The starting design was a nanobody (VHH) against an NRDE family protein from Gammaproteobacteria.

Target, possibly one domain of the protein: MCLILFAHQVNNQYPLVVAANRDEFHQRPTDASHYWLEHPQVLAGRDRQAGGSWMGVNRSGHFAAVTNSRDPEQTKAAERSRGELVLGYLQGDLSAQQYLDQLSLRAGAYAGFNLLLGDREDLWYVSNSGPSSEQSPRRLTPGIYGLSNASLDTPWPKVQRGKQVMAELLQHPLDHSALATAVDSRQLASKNQLDLQAMNTEMDQLLSAQFIVGDTYGTRATTTCWQTSAGKFHWKERSFDARGDLIEVVEKEV

Starting nanobody: DVQLVESGGGLVQPGGSLRLSCAASGFTFSRYLMGWFRQAPGKEREFIGAILGGDSSSFYAVSVKGRFTISRDNSKNTLYLQMNSLRPEDTAVYYCAARSLSMDTDEGNLYWGQGTLVTVSS

The two are predicted to dock like this:
């Protein structure tokens, strides 16, 4: 499970602003954000089990992130890991549109995903799930967006809260601690909120918090990031244990 | 192939207890959010409760809170429902459900068992 709140061209000092949570099993081997040895231009965390990443930036001013997207009609195991989609964009020299054109030829090899690809000017969104008419890549307009495990801006309680907090935060100079509050709620949604938000069972209520605490599965990392008008990224990743307690911090400027 | 097989249903008197089991196969059990539902004749399926990990991350419907306990044994790939202080209105077919939490290359589906009948009657 993953949550990404982001602002695109809302504040001209900060063309891109992101707050995100990675939800995962605590035992899944993971490296915190670092510059990759084999791709020294890439700053990202590493999923050591699949070899890819869920979110990262590079020294050329590119951004990428992926969330799982549940397709209730998909019944077969996927051939390829979604984490390679992030790394593939960040390590290469293709434009977002060129990368998306090539991806369209192989999107069926992946389980359901939502993918964000950014550069200094544009932010692109694509999903391989949902109606085929909605699977075409979109160049996003200026705005505040939220993305979890449905489609872009599906109005889940955690998405709605994060967008409201992001809108307030953008009225002030950014800092990492304030930005992290856009994704820090541990409160579960009510049954009525789930019914209104097209979540398909009450058992999913345990996953409705922005920050999930569980002894085998939960929020393992919160990442806050923004890009300046000069193209520099400010990046801070907080890693958490099974009790939801902070255990590691990585802070970088790219 | 993913399978969920419930067992342990039967006839029980009001105030009695039953323990239901859900045997899971065809997936990595510890990677799934697990839950219990029930459906009485002529009614919609009703959520009972769910469990995220071990025993510390569970949630129950108000109608069963304090009477029913969900647990799981990841070493046996088995989900349990302990039902105490049973009432005639607890008469239903009980279903186990599983939702994938990790979907890199794994299954991400919602899966259902076939159900097991519980009858609470004098």
């Amino acid at each position: 499970m993953c949550l990404i709140l982001f602002a695109h061209q809302v504040n001209n000092q900060y063309p891109l602003v992101v707050a995100a949570n990675r939800d995962e099993f605590h035992q899944r081997p993971t490296d915190a954000s670092h510059y990759w040895l084999e791709h020294p231009q890439v700053l990202a965390g590493r999923d050591r089990q699949a070899g890819g990443s869920w979110m990262g930036v590079n020294r050329s001013g590119h951004f990428a992130a992926v969330t799982n997207s549940r397709d209730p009609e998909q019944t077969k195991a996927a051939e390829r890991s979604r984490g390679e989609l992030v790394l593939g964009y960040l390590q290469g020299d293709l434009s977002a549109q060129q990368y998306l054109d090539q991806l369209s030829l192989r999107a069926g090899a992946y389980a359901g995903f939502n993918l964000l690809l950014g550069d200094r000017e544009d932010l692109w969104y694509v999903s391989n799930s949902g109606p085929s008419s909605e699977q075409s890549p979109r160049r996003l307009t200026p705005g505040i967006y939220g993305l979890s495990n449905a489609s872009l801006d599906t109005p889940w309680p955690k998405v709605q809260r994060g967008k409201q907090v992001m809108a307030e935060l953008l009225q002030h100079p950014l800092d990492h601690s304030a930005l992290a509050t856009a994704v820090d709620s541990r409160q579960l949604a009510s049954k009525n909120q789930l019914d209104l938000q097209a979540m398909n069972t009450e058992m999913d209520q345990l996953l409705s918090a922005q920050f999930i605490v569980g002894d085998t599965y939960g929020t393992r990392a919160t990442t806050t990031c923004w890009q300046t008008s000069a193209g520099k990224f400010h990046w801070k990743e907080r890693s958490f244990d099974a009790r939801g307690d902070l255990i590691e911090v990585v802070e970088k400027e790219v | 192939d993913v399978q969920l097989v419930e067992s342990g249903g039967g006839l029980v008197q009001p105030g009695g207890s039953l323990r239901l089991s859900c045997a899971a196969s065809g997936f990595t059990f510890s990677r799934y959010l697990m839950g219990w539902f029930r459906q009485a004749p002529g009614k919609e399926r009703e959520f009972i409760g769910a469990i995220l990990g071990g025993d510390s991350s569970s949630f129950y419907a108000v109608s069963v809170k304090g009477r029913f306990t969900i647990s799981r044994d990841n070493s046996k790939n088995t989900l349990y429902l302990q039902m105490n202080s049973l009432r005639p209105e607890d008469t239903a077919v009980y279903y186990c459900a599983a939702r994938s939490l990790s979907m890199d290359t794994d299954e991400g589906n919602l899966y259902w068992g076939q159900g097991t009948l519980v009858t609470v009657s004098s």

All structures and outcomes were computed rather than measured, with each verdict resting on a predicted interface. Numbering runs sequentially along each chain, without an antibody scheme.

The binder's Leu33, Phe37, Phe47 and Ala50 gathered around Met203 on a target helix. CDR2 reached the target's Asp215 loop, while CDR3 laid Leu101 against target Phe25, Leu207 and Tyr217 and paired Arg99 with target Asp204. Each step was compared with the reference, the best design up to that point.

## Step 1: Gly35Lys + Ser56Gly

Gly35 in CDR1 grazed target Met203, and Ser56 in CDR2 hydrogen-bonded to target Asp215. The modelled interface deteriorated sharply. No reliable pose emerged, perhaps because a long, charged lysine could not fit beside the methionine, though neither change was tested alone.

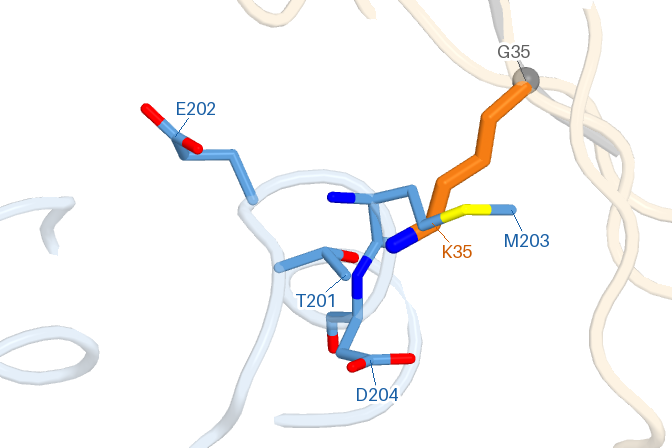
Gly35Lys overlaid on the reference pose near target Met203, with the old residue gray, the new orange and the target blue. Only one of the repeated predictions is pictured each time, with dashes for its possible hydrogen bonds; the description keeps to bonds found in a majority of the models.

## Step 2: Ser102Ile + Thr105Glu

In CDR3, Ser102 hydrogen-bonded to target Arg28, and Thr105 shared a backbone hydrogen bond with target Ala78. The modelled interface was about the same, so the reference stayed. Isoleucine packed against target Phe25 while glutamate found no lasting partner, a gain and a loss that may have cancelled.

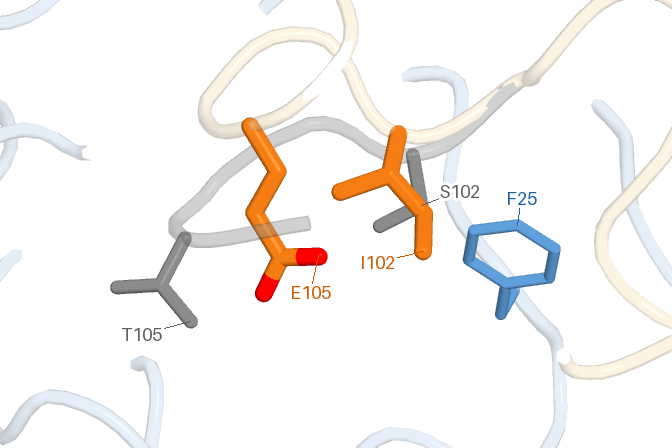
Ser102Ile + Thr105Glu, with target Phe25.

## Step 3: Gly108Ala

Gly108 in CDR3 lightly touched target Arg70. With alanine, the modelled interface improved, and this became the reference. The added methyl met target Pro72, a small nonpolar contact that probably outweighed packing lost at binder Leu52 and Ala97.

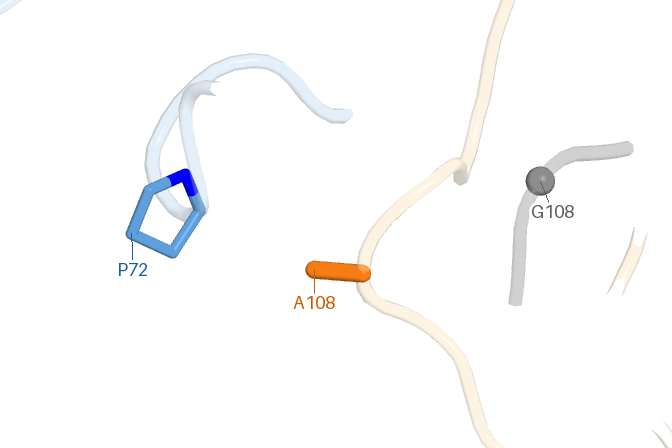
Gly108Ala beside target Pro72.

## Step 4: Leu101His + Glu107Asp

CDR3's Leu101 sat among target Phe25, Leu207 and Tyr217, and its Glu107 lay against target Arg70. A large deterioration of the modelled interface followed. Histidine kept the same neighbours, but the shorter aspartate held no steady contact. Either that loss or a polar ring in a hydrophobic site could have been responsible.

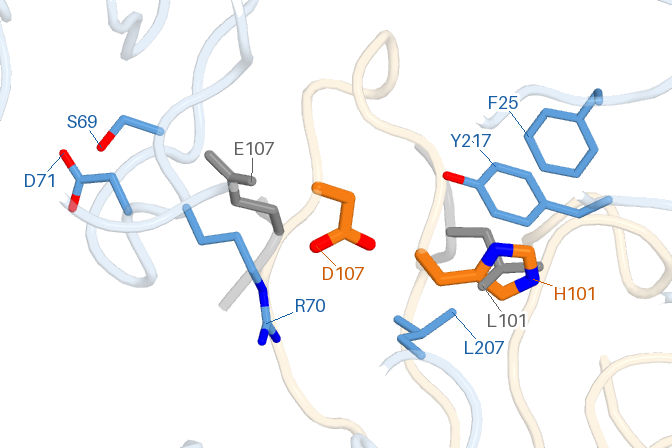
Leu101His + Glu107Asp, with target Phe25, Arg70, Leu207 and Tyr217.

## Step 5: Thr105Asp

In the reference, CDR3's Thr105 rested on target Ala77. The modelled interface deteriorated. Aspartate only brushed target Arg28 and Arg82, suggesting that packing had been given up without a salt bridge in return.

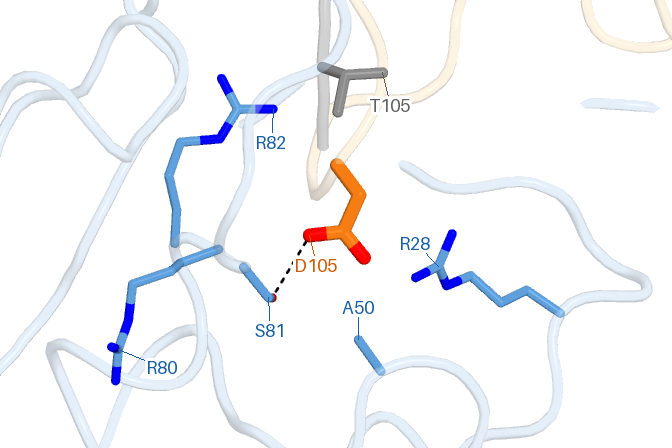
Thr105Asp near target Arg28 and Arg82.

## Step 6: Thr105Asp + Asn109Tyr

Thr105 still rested on target Ala77, while Asn109, also in CDR3, had no consistent partner. The pair improved the modelled interface and was carried forward. Tyrosine packed against target Arg70 and Pro72, and aspartate now formed a salt bridge with that arginine and touched target Gln74. Since Thr105Asp alone had hurt, the gain pointed to the tyrosine, whose broad ring may have steadied the two loops against each other.

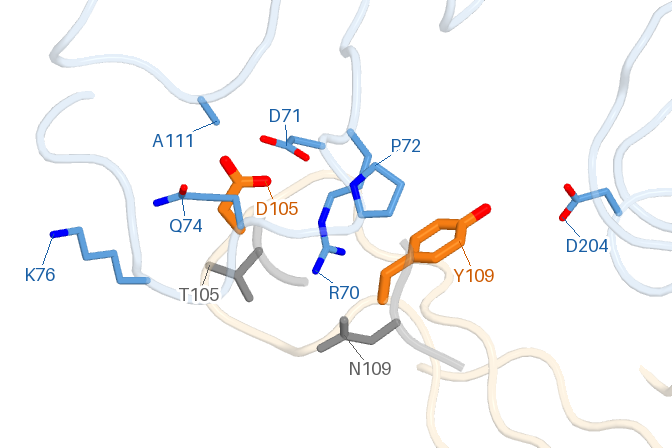
Thr105Asp + Asn109Tyr, with target Arg70, Pro72 and Gln74.

## Step 7: Ser56Asp

Ser56 in CDR2 no longer held a steady target contact. Aspartate there made the modelled interface deteriorate greatly. Its carboxylate lay close to target Asp215, making repulsion a likely cause, and some CDR3 contacts were also lost.

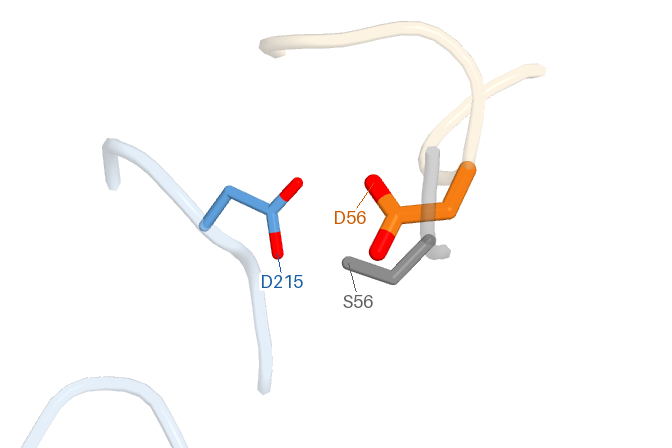
Ser56Asp beside target Asp215.

## Step 8: Tyr109Ile

CDR3's Tyr109 covered target Arg70 and Pro72. The modelled interface deteriorated steeply. Isoleucine made no lasting contact, which suggested that the site called for tyrosine's reach and flat ring, beyond simple hydrophobicity.

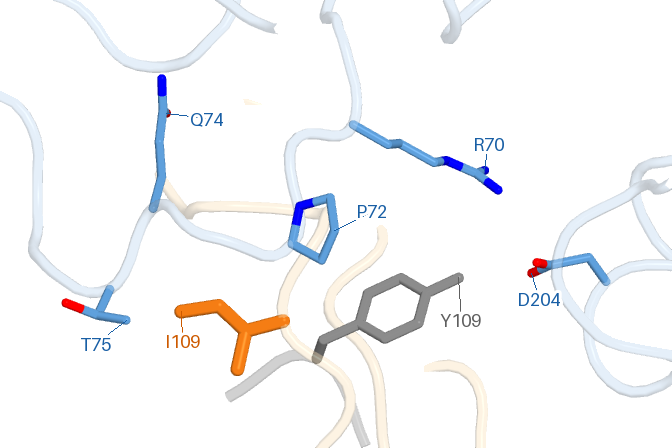
Tyr109Ile, with target Arg70 and Pro72.

## Step 9: Ala97Tyr + Leu101Val

Within CDR3, Ala97 touched target Met203, and Leu101 met target Phe25, Leu207 and Tyr217. The modelled interface deteriorated severely, and the pose shifted. Tyrosine still touched the methionine, while valine lost target Leu207 but made a backbone hydrogen bond to target Tyr217. Extra bulk at one site, shorter reach at the other, or both may have displaced the binder.

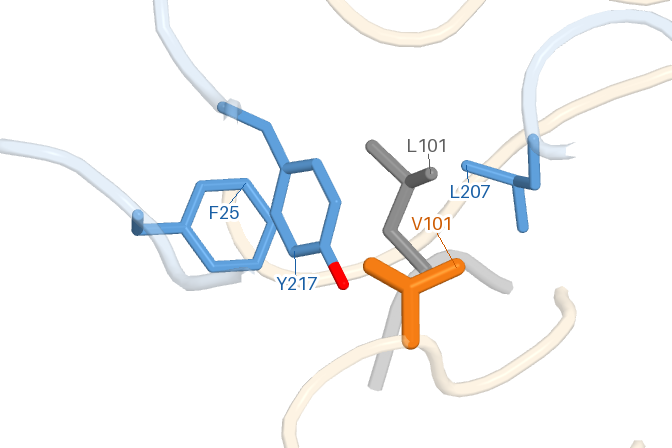
Leu101Val, with target Phe25, Leu207 and Tyr217.

## Step 10: Gly54Asp + Asp105Ser

The backbone of CDR2's Gly54 hydrogen-bonded to target Asp215, while CDR3's Asp105 paired with target Arg70 and touched target Gln74. The modelled interface improved, giving a new reference.

Serine made a backbone hydrogen bond with target Ala77, and binder Asp104 traded its salt bridge to target Arg82 for contacts with target Gln74, Ala77 and Ala78. Binder Asp54 kept the backbone bond despite the nearby like charge. A better-seated CDR3 was a plausible explanation, but the changes were not separated.

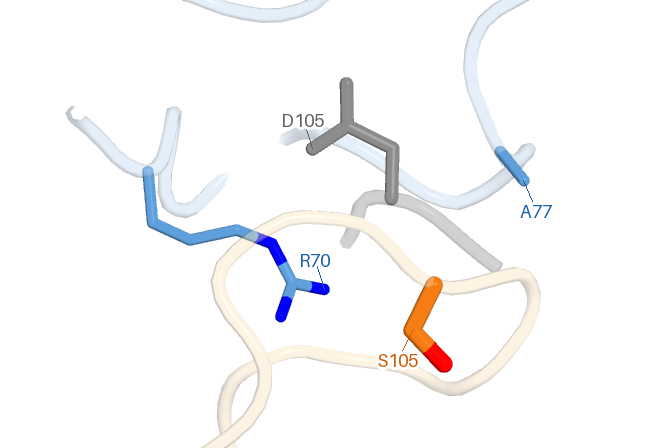
Asp105Ser, with target Arg70 and Ala77.

## Step 11: Phe59Lys + Ala108Met

Phe59 in CDR2 lay against target Leu188, Gln205 and Leu206, and Ala108 in CDR3 now skimmed target Arg70 and Gln74. The modelled interface deteriorated drastically, leaving no dependable pose. Placing a charge against the leucines, crowding CDR3 with methionine, or both could explain it.

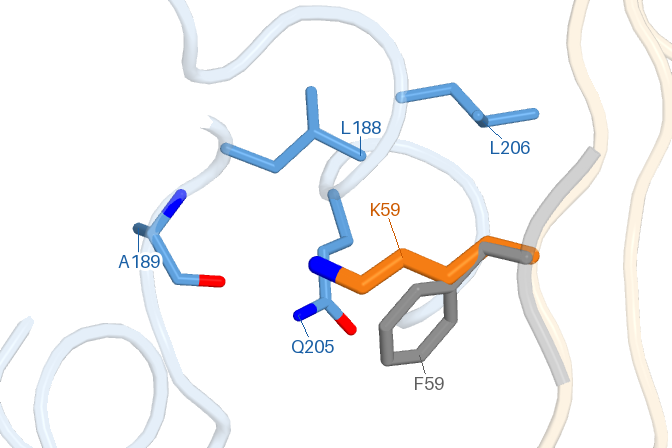
Phe59Lys overlaid on the reference pose near target Leu188, Gln205 and Leu206.

## Step 12: Ala97Leu

Ala97, at the base of CDR3, contacted target Met203. With leucine, the modelled interface deteriorated. The larger side chain gained no new partner, and binder Tyr109 lost its packing with target Asn200. As in step 9, room beside the methionine appeared limited.

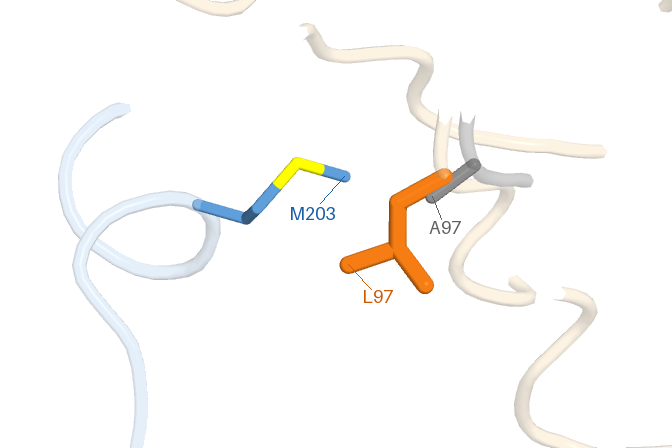
Ala97Leu beside target Met203.

## Step 13: Ser30Thr

CDR1's Ser30 made glancing contact with target Phe25 and Thr216. The modelled interface was essentially unchanged, and the change was not kept. Threonine touched the same residues just as lightly, so its extra methyl apparently added little.

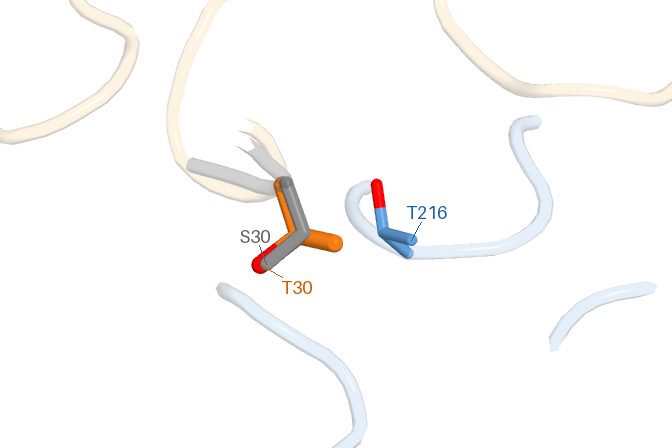
Ser30Thr near target Thr216.

## Step 14: Arg99Tyr + Asp104Val

In CDR3, Arg99 formed a salt bridge with target Asp204 and packed against target Thr201 and Met203. Binder Asp104 hydrogen-bonded to target Gln74 and the backbone of target Ala78. The modelled interface deteriorated heavily, and the binder could not be placed with confidence. Both changes removed charged, hydrogen-bonding groups, so either could have caused the decline.

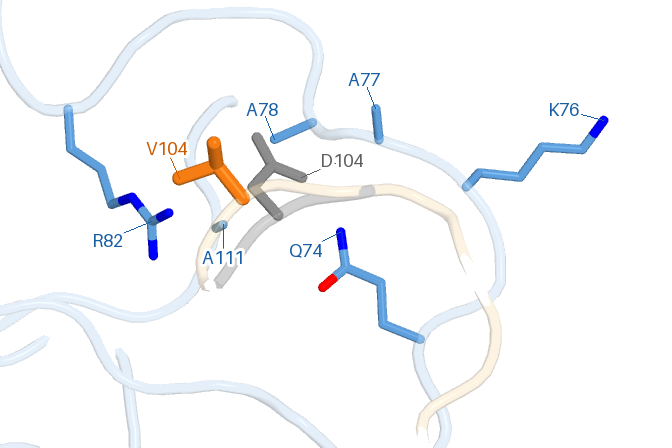
Asp104Val overlaid on the reference pose near target Gln74, Ala77 and Ala78.

## Step 15: Leu52Gln + Asp106Tyr

CDR2's Leu52 rested on target Gly214, and CDR3's Asp106 hydrogen-bonded to the backbone of target Ala77. The result was a sharp deterioration of the modelled interface. Without a trustworthy pose, lost nonpolar packing and a lost hydrogen bond were only possible explanations.

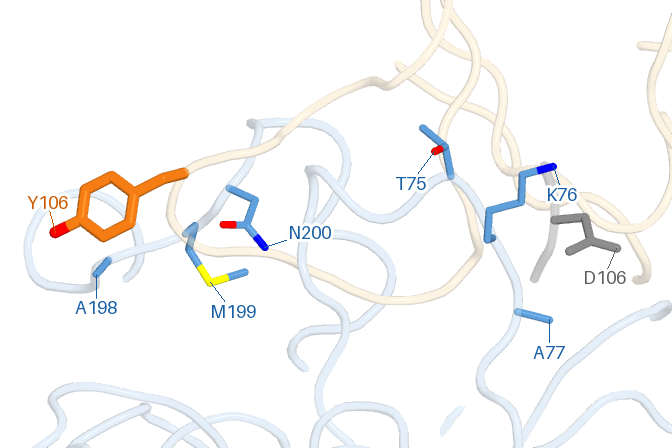
Asp106Tyr overlaid on the reference pose near target Ala77 and Asn200.

## Step 16: Leu101Tyr

Leu101 in CDR3 occupied the site lined by target Phe25, Leu207 and Tyr217. The modelled interface deteriorated greatly, and no credible pose remained. Tyrosine was probably too large. Together with the histidine and valine variants, this suggested a site matched to leucine in both shape and nonpolar character.

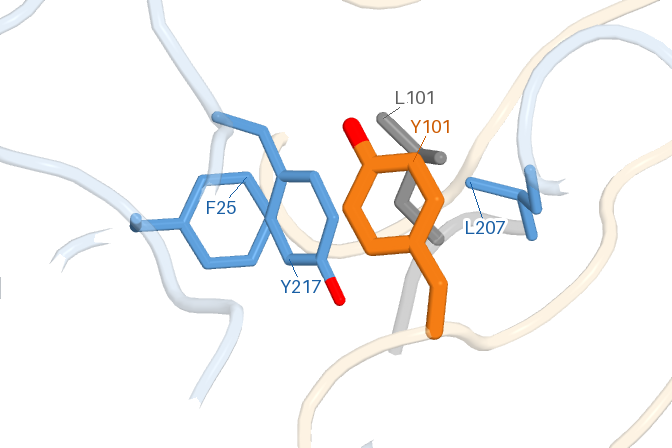
Leu101Tyr overlaid on the reference pose among target Phe25, Leu207 and Tyr217.

## Step 17: Leu52Tyr + Arg99Lys

Leu52 in CDR2 touched target Gly214, while Arg99 in CDR3 paired with target Asp204. The modelled interface deteriorated severely, and the binder took a different pose. Tyrosine now met target Arg70, and lysine hydrogen-bonded to the backbone of target Asp71. Keeping the positive charge did not preserve the salt bridge, although the bulkier tyrosine could equally have driven the move.

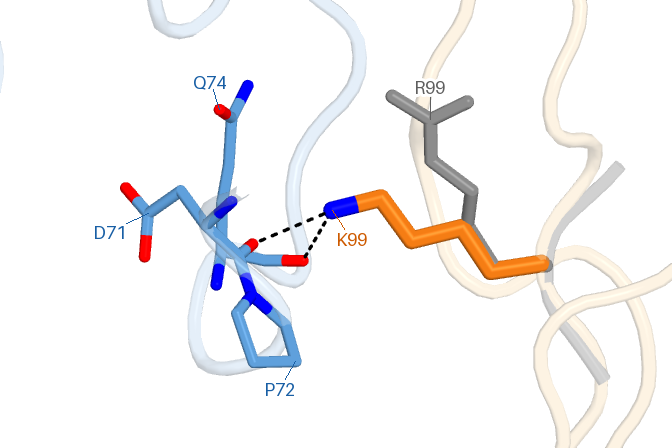
Arg99Lys in the new pose with the old binder overlaid, near target Asp71, Pro72 and Gln74.

## The best design and what the target wants

The best design came from step 10. It differed from the start by Gly54Asp + Thr105Ser + Gly108Ala + Asn109Tyr, and its modelled interface was confidently predicted and greatly improved.

Final nanobody: DVQLVESGGGLVQPGGSLRLSCAASGFTFSRYLMGWFRQAPGKEREFIGAILGDDSSSFYAVSVKGRFTISRDNSKNTLYLQMNSLRPEDTAVYYCAARSLSMDSDEAYLYWGQGTLVTVSS

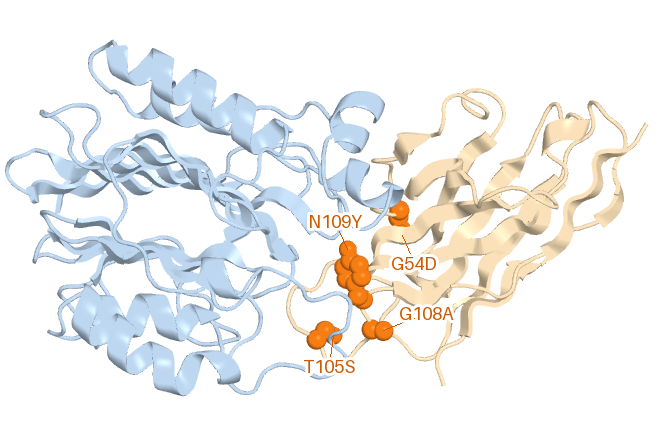
The final complex, with the target pale blue, the binder pale orange and side chains that differ from the start as orange spheres.

The predictions favored a hydrophobic face over target Met203, Leu206 and Leu207, supplied by binder Leu33, Phe37, Phe47, Ala50, Phe59 and a small Ala97. In CDR3 they favored leucine at 101 against target Phe25, Leu207 and Tyr217, alanine over glycine at 108, and tyrosine at 109 against target Arg70 and Pro72. The preferred model also paired binder Arg99 with target Asp204 and hydrogen-bonded the binder's short, polar Asp104, Ser105 and Asp106 to the target loop around Ala77, though support for those residues came from paired changes.

The predictions disfavored more bulk at binder positions 97 and 101, loss of the ring at 109, and an acid at 56 beside target Asp215, even though one was tolerated at 54. Less certainly, they also argued against lysine at binder positions 35 and 59, facing the hydrophobic side chains of the target helix.